# Mutating an antibody Fv against a YgiT-type zinc finger

The starting design is an antibody Fv that sits across a helix and neighbouring strands of a YgiT-type zinc finger protein from Cytophagales, possibly one domain of it. All structures and outcomes here are model predictions, untested by experiment.

Target sequence: MNWPNDTLLETHVRYILDMNGQLYVFENVPARVNLTTDEQFFTPATVRRIQQIALSAKPPTQTIQVGLYEWGNAA

Starting design: VH: EVQLVESGGGLVQPGGSLRLSCAASGFTLDKYAMHWVRQAPGKGLEWVASINTEDGKTYYADSVKGRFTISADTSKNTAYLQMNSLRAEDTAVYYCAREPDPSQYALSLSMEYWGQGTLVTVSS VL: DIQMTQSPSSLSASVGDRVTITCRASQSINGWLAWYQQKPGKAPKLLIYSTSYLQSGVPSRFSGSRSGTDFTLTISSLQPEDFATYYCQQNLGDTWTFGQGTKVEIK

Backbone model:
């Protein structure tokens, strides 16, 4: 695949990881965003860091509340 | 053009040692994670070891930990796999591989470039 | 270790067929999974990284998808050059593992 390097914006993003029944929210992650597709790309070092944090036993810096909605269960 | 050429394979008796080399050209080794992957005759692929040349960290499959050592010599642009206490089950073609260019953003820790392999036969 | 269970072990197909290969991870690996193609006597070739992204030069007939811990490689219309063995590989954490491979043979 050709990288869409010509359309990439270097920025920081929120990255949400759903792994092993656990949600992780990473703030201010360095990324390139494809301006055409809105896809997010990360360096190998950033990917390794995300994995390291998610696999560690370290507590998060804070927790946030998220809404949980069940599809099909109106009552 | 990126090329990886493995060498140093051969016939060795159980308990013996071999050192495999992965000569790199078309890039400088010091900026890339390098990997060794092996394939026993007629069998599937097995990841063996990795080195992150940036920080020198090394990683090994449980099957080789304590017996194999991955290293890199940037002055020779070559990665190595030192294999000690060889066993019959280590018989395989050994490939070296390189990660994608770290200066480009990617989603993957995959193995983009591969050598053609070198055969190690461990037989009594 | 994270086990990658690949199915089927082999399949026979004709040119033009739609081929589907499945790989199941023993635990969540997010989308950190790659697919490799290997022809006899050759080194593996990266096809797909991060579940669904095609490596440069890979034809669009190849695609990847995920449902939970189940990953699928699809070849929409098999070509003569696609007869090969295919491997999935997870790249989460310190130890990486491949599936056992799927051999795609001419019918």
């Amino acid at each position: 695949m050709n990288w869409p390097n010509d359309t990439l914006l270097e920025t920081h993003v929120r990255y949400i990881l759903d792994m092993n029944g656990q949600l992780y929210v990473f703030e201010n992650v360095p990324a390139r965003v494809n301006l055409t597709t809105d896809e997010q790309f990360f360096t190998p070092a950033t990917v390794r860091r995300i994995q390291q944090i998610a696999l560690s036993a370290k507590p998060p810096t804070q927790t946030i509340q998220v809404g949980l909605y069940e599809w099909g269960n109106a009552a | 053009e990126v090329q990886l050429v493995e060498s140093g394979g051969g016939l060795v008796q159980p308990g013996g040692s071999l050192r495999l080399s992965c000569a790199a050209s078309g890039f400088t080794l010091d900026k890339y994670a390098m990997h060794w992957v092996r394939q026993a005759p007629g069998k599937g692929l097995e990841w063996v070891a990795s080195i992150n040349t940036e920080d020198g960290k090394t990683y090994y499959a449980d099957s080789v930990k304590g017996r194999f050592t991955i290293s890199a010599d940037t002055s020779k642009n070559t990665a190595y796999l030192q294999m000690n206490s060889l066993r019959a089950e280590d018989t395989a073609v050994y490939y070296c591989a390189r990660e994608p260019d770290p200066s480009q953003y990617a989603l993957s820790l995959s193995m983009e470039y591969w050598g053609q392999g070198t055969l190690v036969t461990v037989s009594s | 270790d994270i086990q990658m269970t690949q199915s089927p072990s082999s399949l026979s197909a004709s040119v033009g067929d739609r081929v589907t290969i499945t790989c199941r991870a023993s635990q969540s690996i997010n989308g950190w999974l790659a697919w490799y193609q290997q022809k006899p006597g050759k080194a593996p070739k990266l096809l797909i990284y991060s579940t669904s992204y095609l490596q440069s030069g890979v034809p669009s007939r190849f695609s990847g998808s995920r449902s939970g811990t189940d990953f699928t490689l699809t070849i929409s219309s098999l070509q003569p050059e696609d007869f090969a063995t295919y491997y999935c590989q997870q790249n989460l954490g310190d130890t990486w593992t491949f599936g056992q491979g799927t051999k795609v043979e001419i019918k």

Numbering is sequential along each chain. Residues marked heavy or light belong to the antibody, and all others to the target.

In CDR-H3, heavy Glu99 forms a salt bridge with Arg48, heavy Tyr105 and Leu107 rest on Phe41, and heavy Leu109 lies against Pro44, Val47 and Arg48. Light Trp32 covers Leu17, Val47, Ile50 and Gln51, while light Leu92 meets Met19, Gln51 and Leu55. The backbones of light Asn91 and Gly93 hydrogen-bond to Gln51.

## Heavy Leu107 to Tyr, light Ser28 to Arg

How do these mutations affect the bound state?

Prediction: It is strongly destabilised relative to the start. Heavy Leu107 in CDR-H3 ordinarily nestles against Phe41 and Phe42, and light Ser28 in CDR-L1 against Asn20. Both replacements are larger and may crowd these sites, but the candidate has no reliable pose to show this.

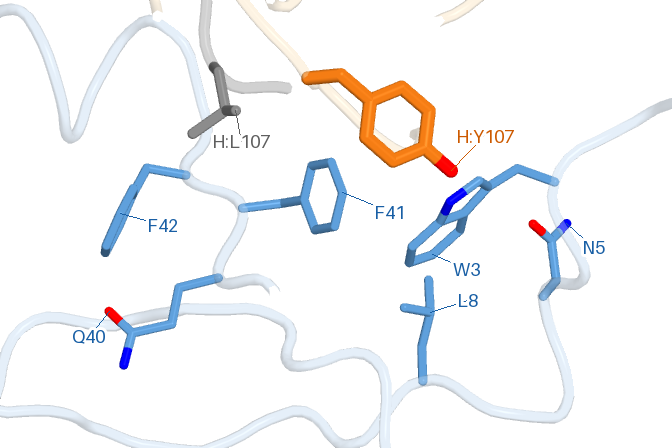
Heavy Leu107 (old side chain, gray) to Tyr (new, orange), with target residues in blue, including Phe41 and Phe42. Here and below, any dashes link polar atoms that lie close in one sampled model; only those that persist from model to model count as bonds in the text.

## Light Tyr49 to Phe, light Gly93 to Val

Is this change favourable for binding the target?

Prediction: No, unfavourable. Light Tyr49 is a framework residue without steady target contact, whereas light Gly93 in CDR-L3 bonds to Gln51 through its backbone. Branched valine may disturb a loop shape that glycine allows, though the new pose is too uncertain to tell.

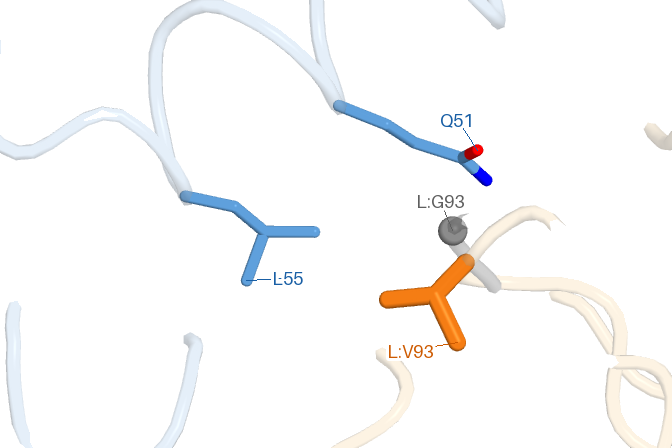
Light Gly93 to Val, with Gln51 and Leu55.

## Heavy Tyr105 to Arg, light Ser56 to Asp

Before this pair goes on the order sheet, does it hurt binding?

Prediction: No, it is essentially neutral. In a shifted pose, heavy Arg105 keeps tyrosine's contact with Phe41 and adds a salt bridge to Glu39, while heavy Leu107 reaches Tyr15. Light Asp56 in CDR-L2 loses serine's hydrogen bond to Asn2. Gains and losses may cancel, and the start remains the running best.

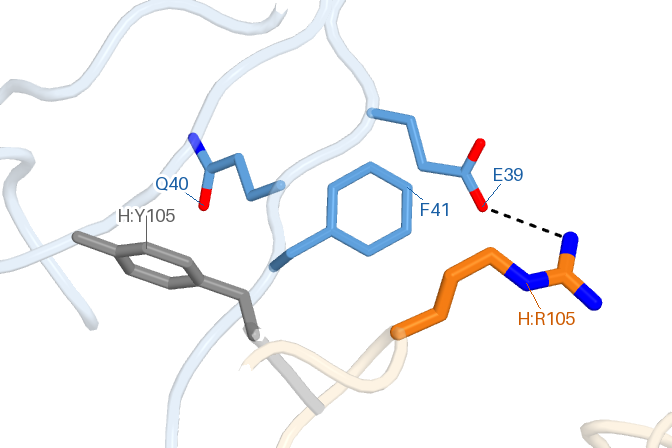
Heavy Tyr105 to Arg near Glu39 and Phe41, with the old binder laid onto the new pose.

## Light Gln27 to Lys, light Asn30 to Phe

How would you characterise the impact on the bound state?

Prediction: Its stability is about the same, so neither CDR-L1 mutation is kept. Light Lys27 loses glutamine's faint touch on Asn20. Light Phe30 trades asparagine's Tyr15 hydrogen bond and Leu17 contact for packing against Met19 and Asn20. The pose shifts, and new heavy-chain contacts with Thr43, Pro44 and Ala45 may offset light Trp32 leaving Leu17 and Ile50, and heavy Tyr105 leaving Phe41.

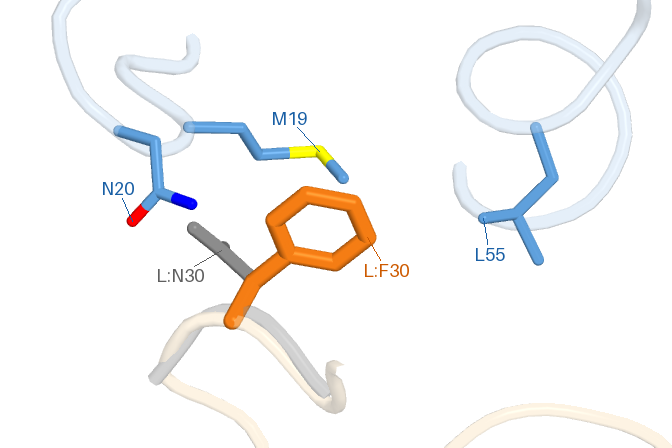
Light Asn30 to Phe near Met19 and Asn20, with the old binder laid onto the new pose.

## Heavy Ser103 to Arg, light Leu92 to His

Could you say whether these mutations favour binding?

Prediction: No, they are unfavourable, and the pose is uncertain. Heavy Ser103 in CDR-H3 grazes Arg32, so arginine could bring like charges together. Polar histidine may also suit Met19 and Leu55 less well than light Leu92 does. Either could be responsible.

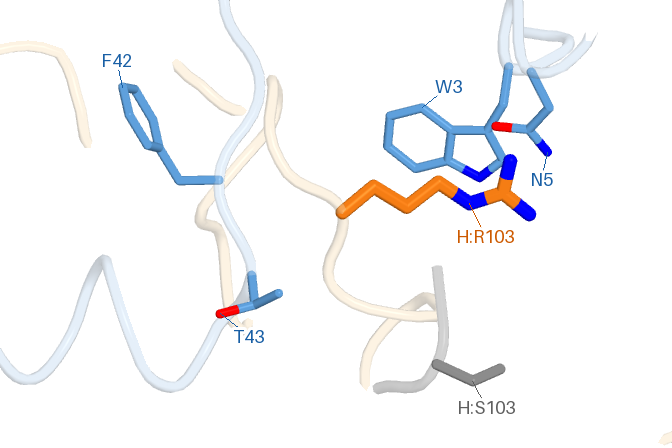
Heavy Ser103 to Arg near Phe42 and Thr43, with the candidate laid onto the earlier pose.

## Heavy Tyr105 to Ser, light Trp32 to Ile

Would binding suffer with this pair?

Prediction: Yes, severely. Two aromatic rings go at once: heavy Tyr105 from Phe41, and light Trp32 from the patch spanning Leu17, Val47, Ile50 and Gln51. The smaller replacements probably cover less hydrophobic surface, although no dependable pose emerges.

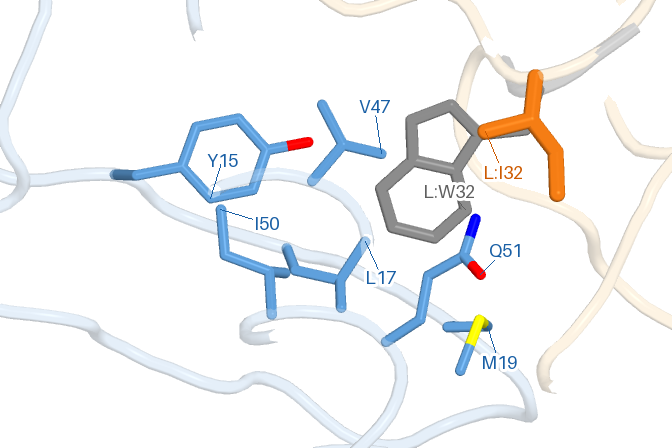
Light Trp32 to Ile near Leu17, Val47, Ile50 and Gln51, with the candidate laid onto the earlier pose.

## Light Ser56 to Phe, light Thr95 to Ser

What happens to the bound state?

Prediction: It is stabilised, and this candidate becomes the running best. Light Phe56 exchanges the Asn2 hydrogen bond for aromatic packing on Trp3. Heavy Tyr105 also reaches Trp3, heavy Ala106 meets Thr43, and the heavy Pro102 backbone bonds to Arg32, while heavy Leu107 leaves Phe42. Light position 95 makes no steady contact either way, so phenylalanine is the likelier contributor, though it is not tried alone.

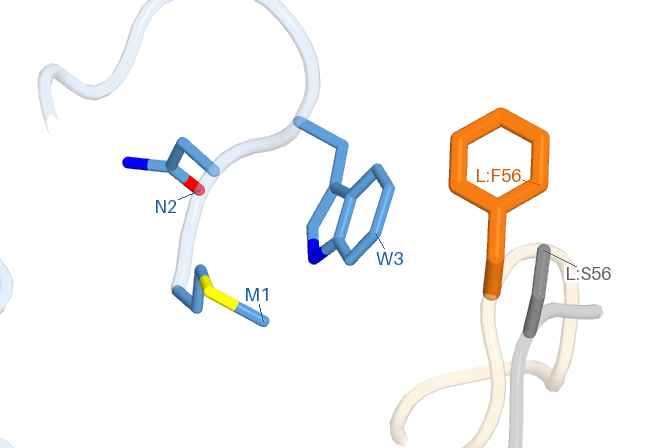
Light Ser56 to Phe, with Met1, Asn2 and Trp3.

## Heavy Ser103 to Asp, heavy Gln104 to Leu

Is this a favourable change for binding?

Prediction: No, unfavourable. Both original CDR-H3 residues brush Arg32. Heavy Asp103 does no more than that despite its complementary charge, and heavy Leu104 loses contact. Heavy Pro102 lets go of Arg32 and Thr43, and heavy Tyr105 of Trp3, suggesting that the loop sits less well.

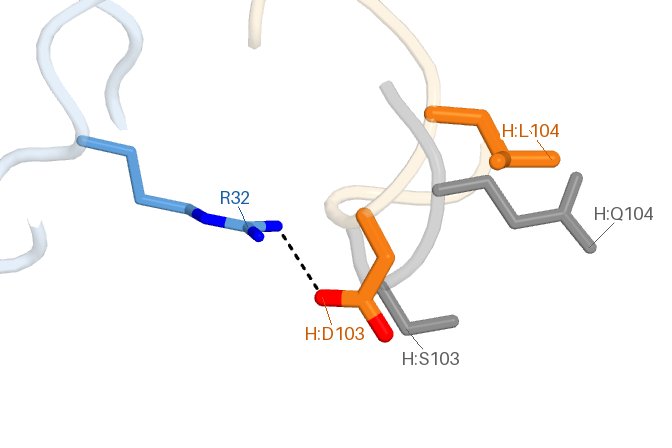
Heavy Ser103 to Asp and Gln104 to Leu near Arg32, with the old binder laid onto the new pose.

## Heavy Thr53 to Leu, heavy Gln104 to Asn

Before ordering these mutations, should we expect them to hurt binding?

Prediction: No, they actually help, and both join light Phe56 and Ser95 in the running best. Heavy position 53 in CDR-H2 has no steady contact before or after. The shorter heavy Asn104 skims Phe42, Thr43 and Pro44 instead of Arg32. As the pose shifts, heavy Pro102 swaps its Arg32 bond for backbone hydrogen bonds to Thr43 and Ala45, and heavy Tyr105 gains Ala31. This reseating may explain the gain, but neither mutation is isolated.

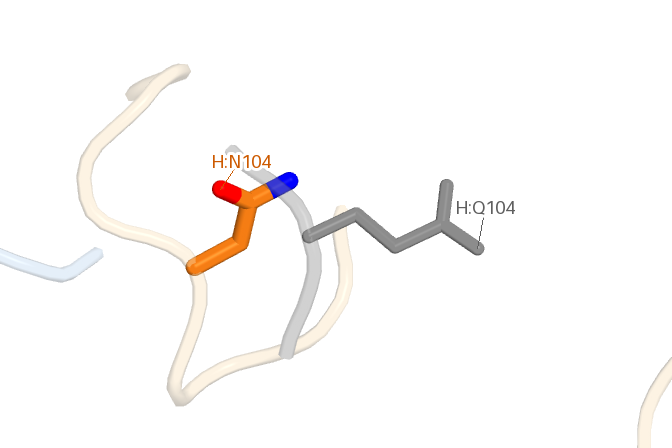
Heavy Gln104 to Asn, with the old binder laid onto the new pose and no target residue close enough to draw.

## Heavy Asp101 to Asn, heavy Asn104 to Asp

How does the bound state respond?

Prediction: It is greatly destabilised. Moving the negative charge along CDR-H3 costs heavy position 101 its light touch on Pro44 and leaves heavy Asp104 grazing only Phe42. The pose shifts, with heavy Leu107 gaining Phe42 and heavy Leu109 gaining Arg48. These modest contact changes do not explain so large a drop.

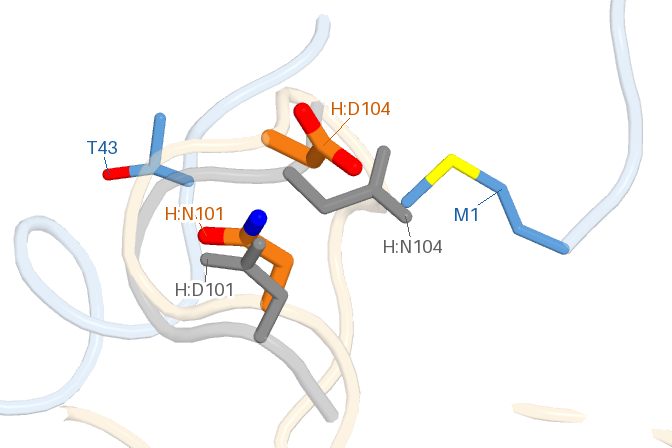
Heavy Asp101 to Asn and Asn104 to Asp, with Met1 and Thr43.

## Heavy Asn52 to Asp, heavy Tyr105 to Glu

Does this pair favour binding the target?

Prediction: No, it is highly unfavourable. Heavy Asp52 in CDR-H2 turns a faint Arg48 contact into a salt bridge and rests on Pro44. However, heavy Glu105 holds none of tyrosine's contacts with Glu10, Ala31, Arg32, Phe41, Phe42 and Thr43. The pose shifts and heavy Pro102 loses both hydrogen bonds. A new charge pair apparently cannot make up for all this.

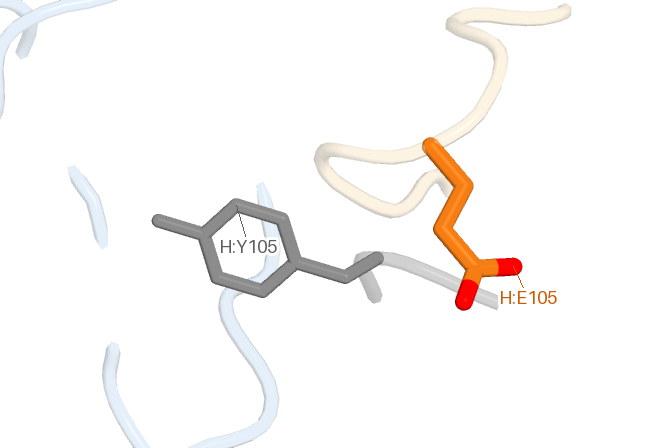
Heavy Tyr105 to Glu, with the old binder laid onto the new pose and no target residue within drawing range.

## Heavy Pro102 to Ala, heavy Tyr105 to Glu

Do these mutations hurt binding?

Prediction: Yes, binding suffers greatly. Heavy Glu105 again finds no steady partner. Heavy Ala102 merely brushes Phe41 and lacks the bonds to Thr43 and Ala45, and the shifted pose breaks the salt bridge from heavy Glu99 to Arg48. Proline may brace the loop, but the previous candidate loses the same hydrogen bonds with proline present, making glutamate the common suspect.

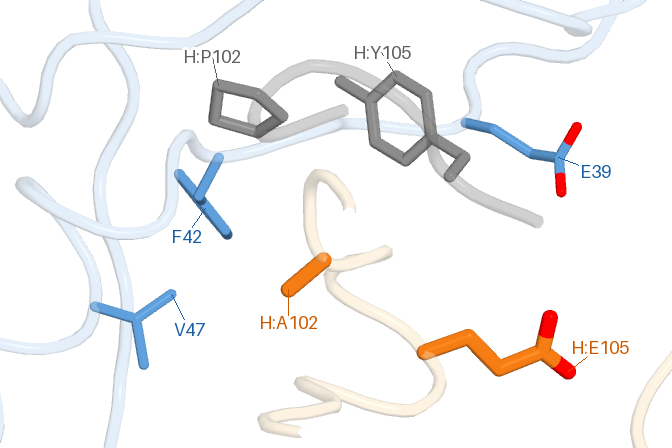
Heavy Pro102 to Ala and Tyr105 to Glu near Glu39, Phe42 and Val47, with the old binder laid onto the new pose.

## Heavy Glu99 to Asn, heavy Tyr105 to Arg

What is the impact on the bound state?

Prediction: It is strongly destabilised, with no trustworthy pose. Neutral heavy Asn99 cannot form the Arg48 salt bridge. Heavy Arg105 appears earlier in a neutral pair, but the tyrosine it now replaces has many more contacts, so either mutation could be costly.

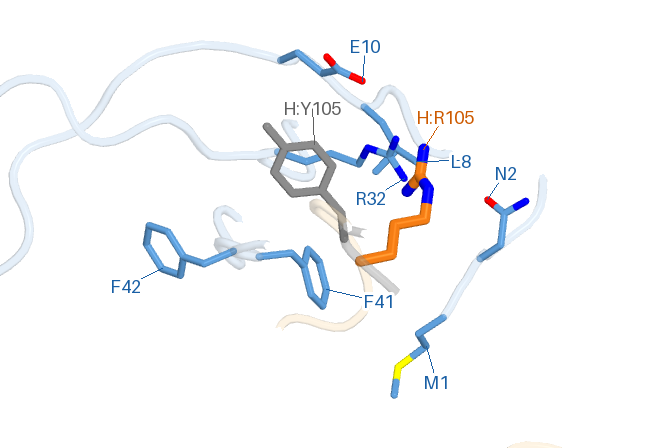
Heavy Tyr105 to Arg near Glu10, Arg32, Phe41 and Phe42, with the candidate laid onto the earlier pose.

## Heavy Asp101 to Phe, heavy Asn104 to Gln

Would you call this change favourable for binding?

Prediction: No, unfavourable. Heavy Phe101 lies against Arg32, Thr43 and Pro44, where aspartate only skims Pro44. Heavy Gln104 leaves the Phe42 to Pro44 stretch for a backbone bond with Gln40. The shifted pose sacrifices the heavy Glu99 salt bridge and both heavy Pro102 hydrogen bonds, which probably outweighs the added packing.

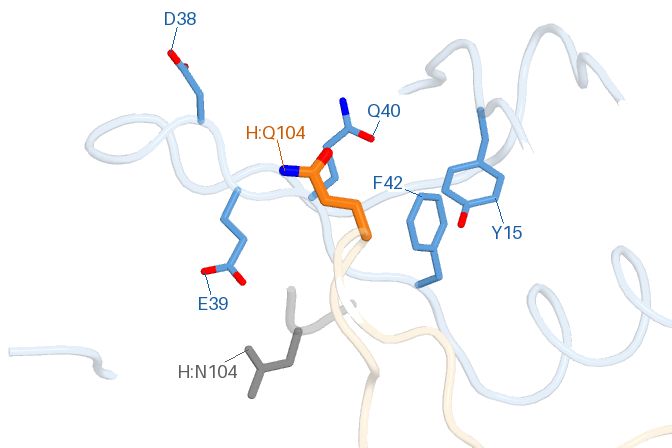
Heavy Asn104 to Gln near Glu39, Gln40 and Phe42, with the old binder laid onto the new pose.

## Light Asn30 to Phe, light Trp32 to Phe

Before this pair is ordered, does it hurt binding?

Prediction: Yes, badly. In a different pose, light position 30 moves from Leu17 to Met19 and Ala54. Light Phe32 keeps Gln51 but loses Leu17, Val47 and Ile50. Since light Phe30 appears earlier in a neutral pair, the smaller ring at light position 32 is the likelier cause, though the background differs.

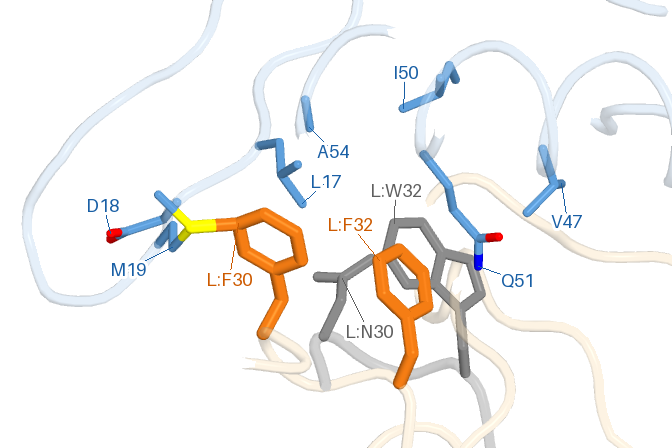
Light Asn30 to Phe and Trp32 to Phe, with Leu17, Met19, Val47, Ile50, Gln51 and Ala54.

## What this target wants

The overall best carries heavy Thr53 to Leu and Gln104 to Asn, with light Ser56 to Phe and Thr95 to Ser. It is predicted to bind far better than the start, with moderate confidence in its interface.

Final design: VH: EVQLVESGGGLVQPGGSLRLSCAASGFTLDKYAMHWVRQAPGKGLEWVASINLEDGKTYYADSVKGRFTISADTSKNTAYLQMNSLRAEDTAVYYCAREPDPSNYALSLSMEYWGQGTLVTVSS VL: DIQMTQSPSSLSASVGDRVTITCRASQSINGWLAWYQQKPGKAPKLLIYSTSYLQFGVPSRFSGSRSGTDFTLTISSLQPEDFATYYCQQNLGDSWTFGQGTKVEIK

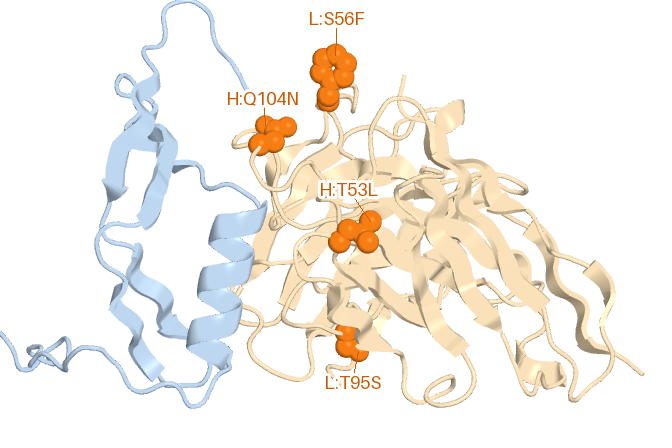
The final complex, with the target pale blue, the binder pale orange and side chains that differ from the start as orange spheres.

The predictions favour broad aromatic side chains at two sites: light Trp32 across Leu17, Val47, Ile50 and Gln51, and heavy Tyr105 around Phe41 and Phe42. They favour leucines at light 92, against Met19 and Leu55, and heavy 109, against Pro44 and Val47. The polar anchors are acidic heavy Glu99 opposite Arg48, the heavy Pro102 backbone at Thr43 and Ala45, and the light Asn91 and Gly93 backbones at Gln51. Short, neutral asparagine appears to suit heavy 104. Light Phe56 accompanies a gain, although its Trp3 contact is not among the final design's main contacts.

The predictions argue against shrinking light Trp32, putting glutamate at heavy 105, enlarging light Gly93, or adding contacts at the expense of the CDR-H3 anchors. Because every candidate pairs two mutations, these preferences for individual residues remain inferences.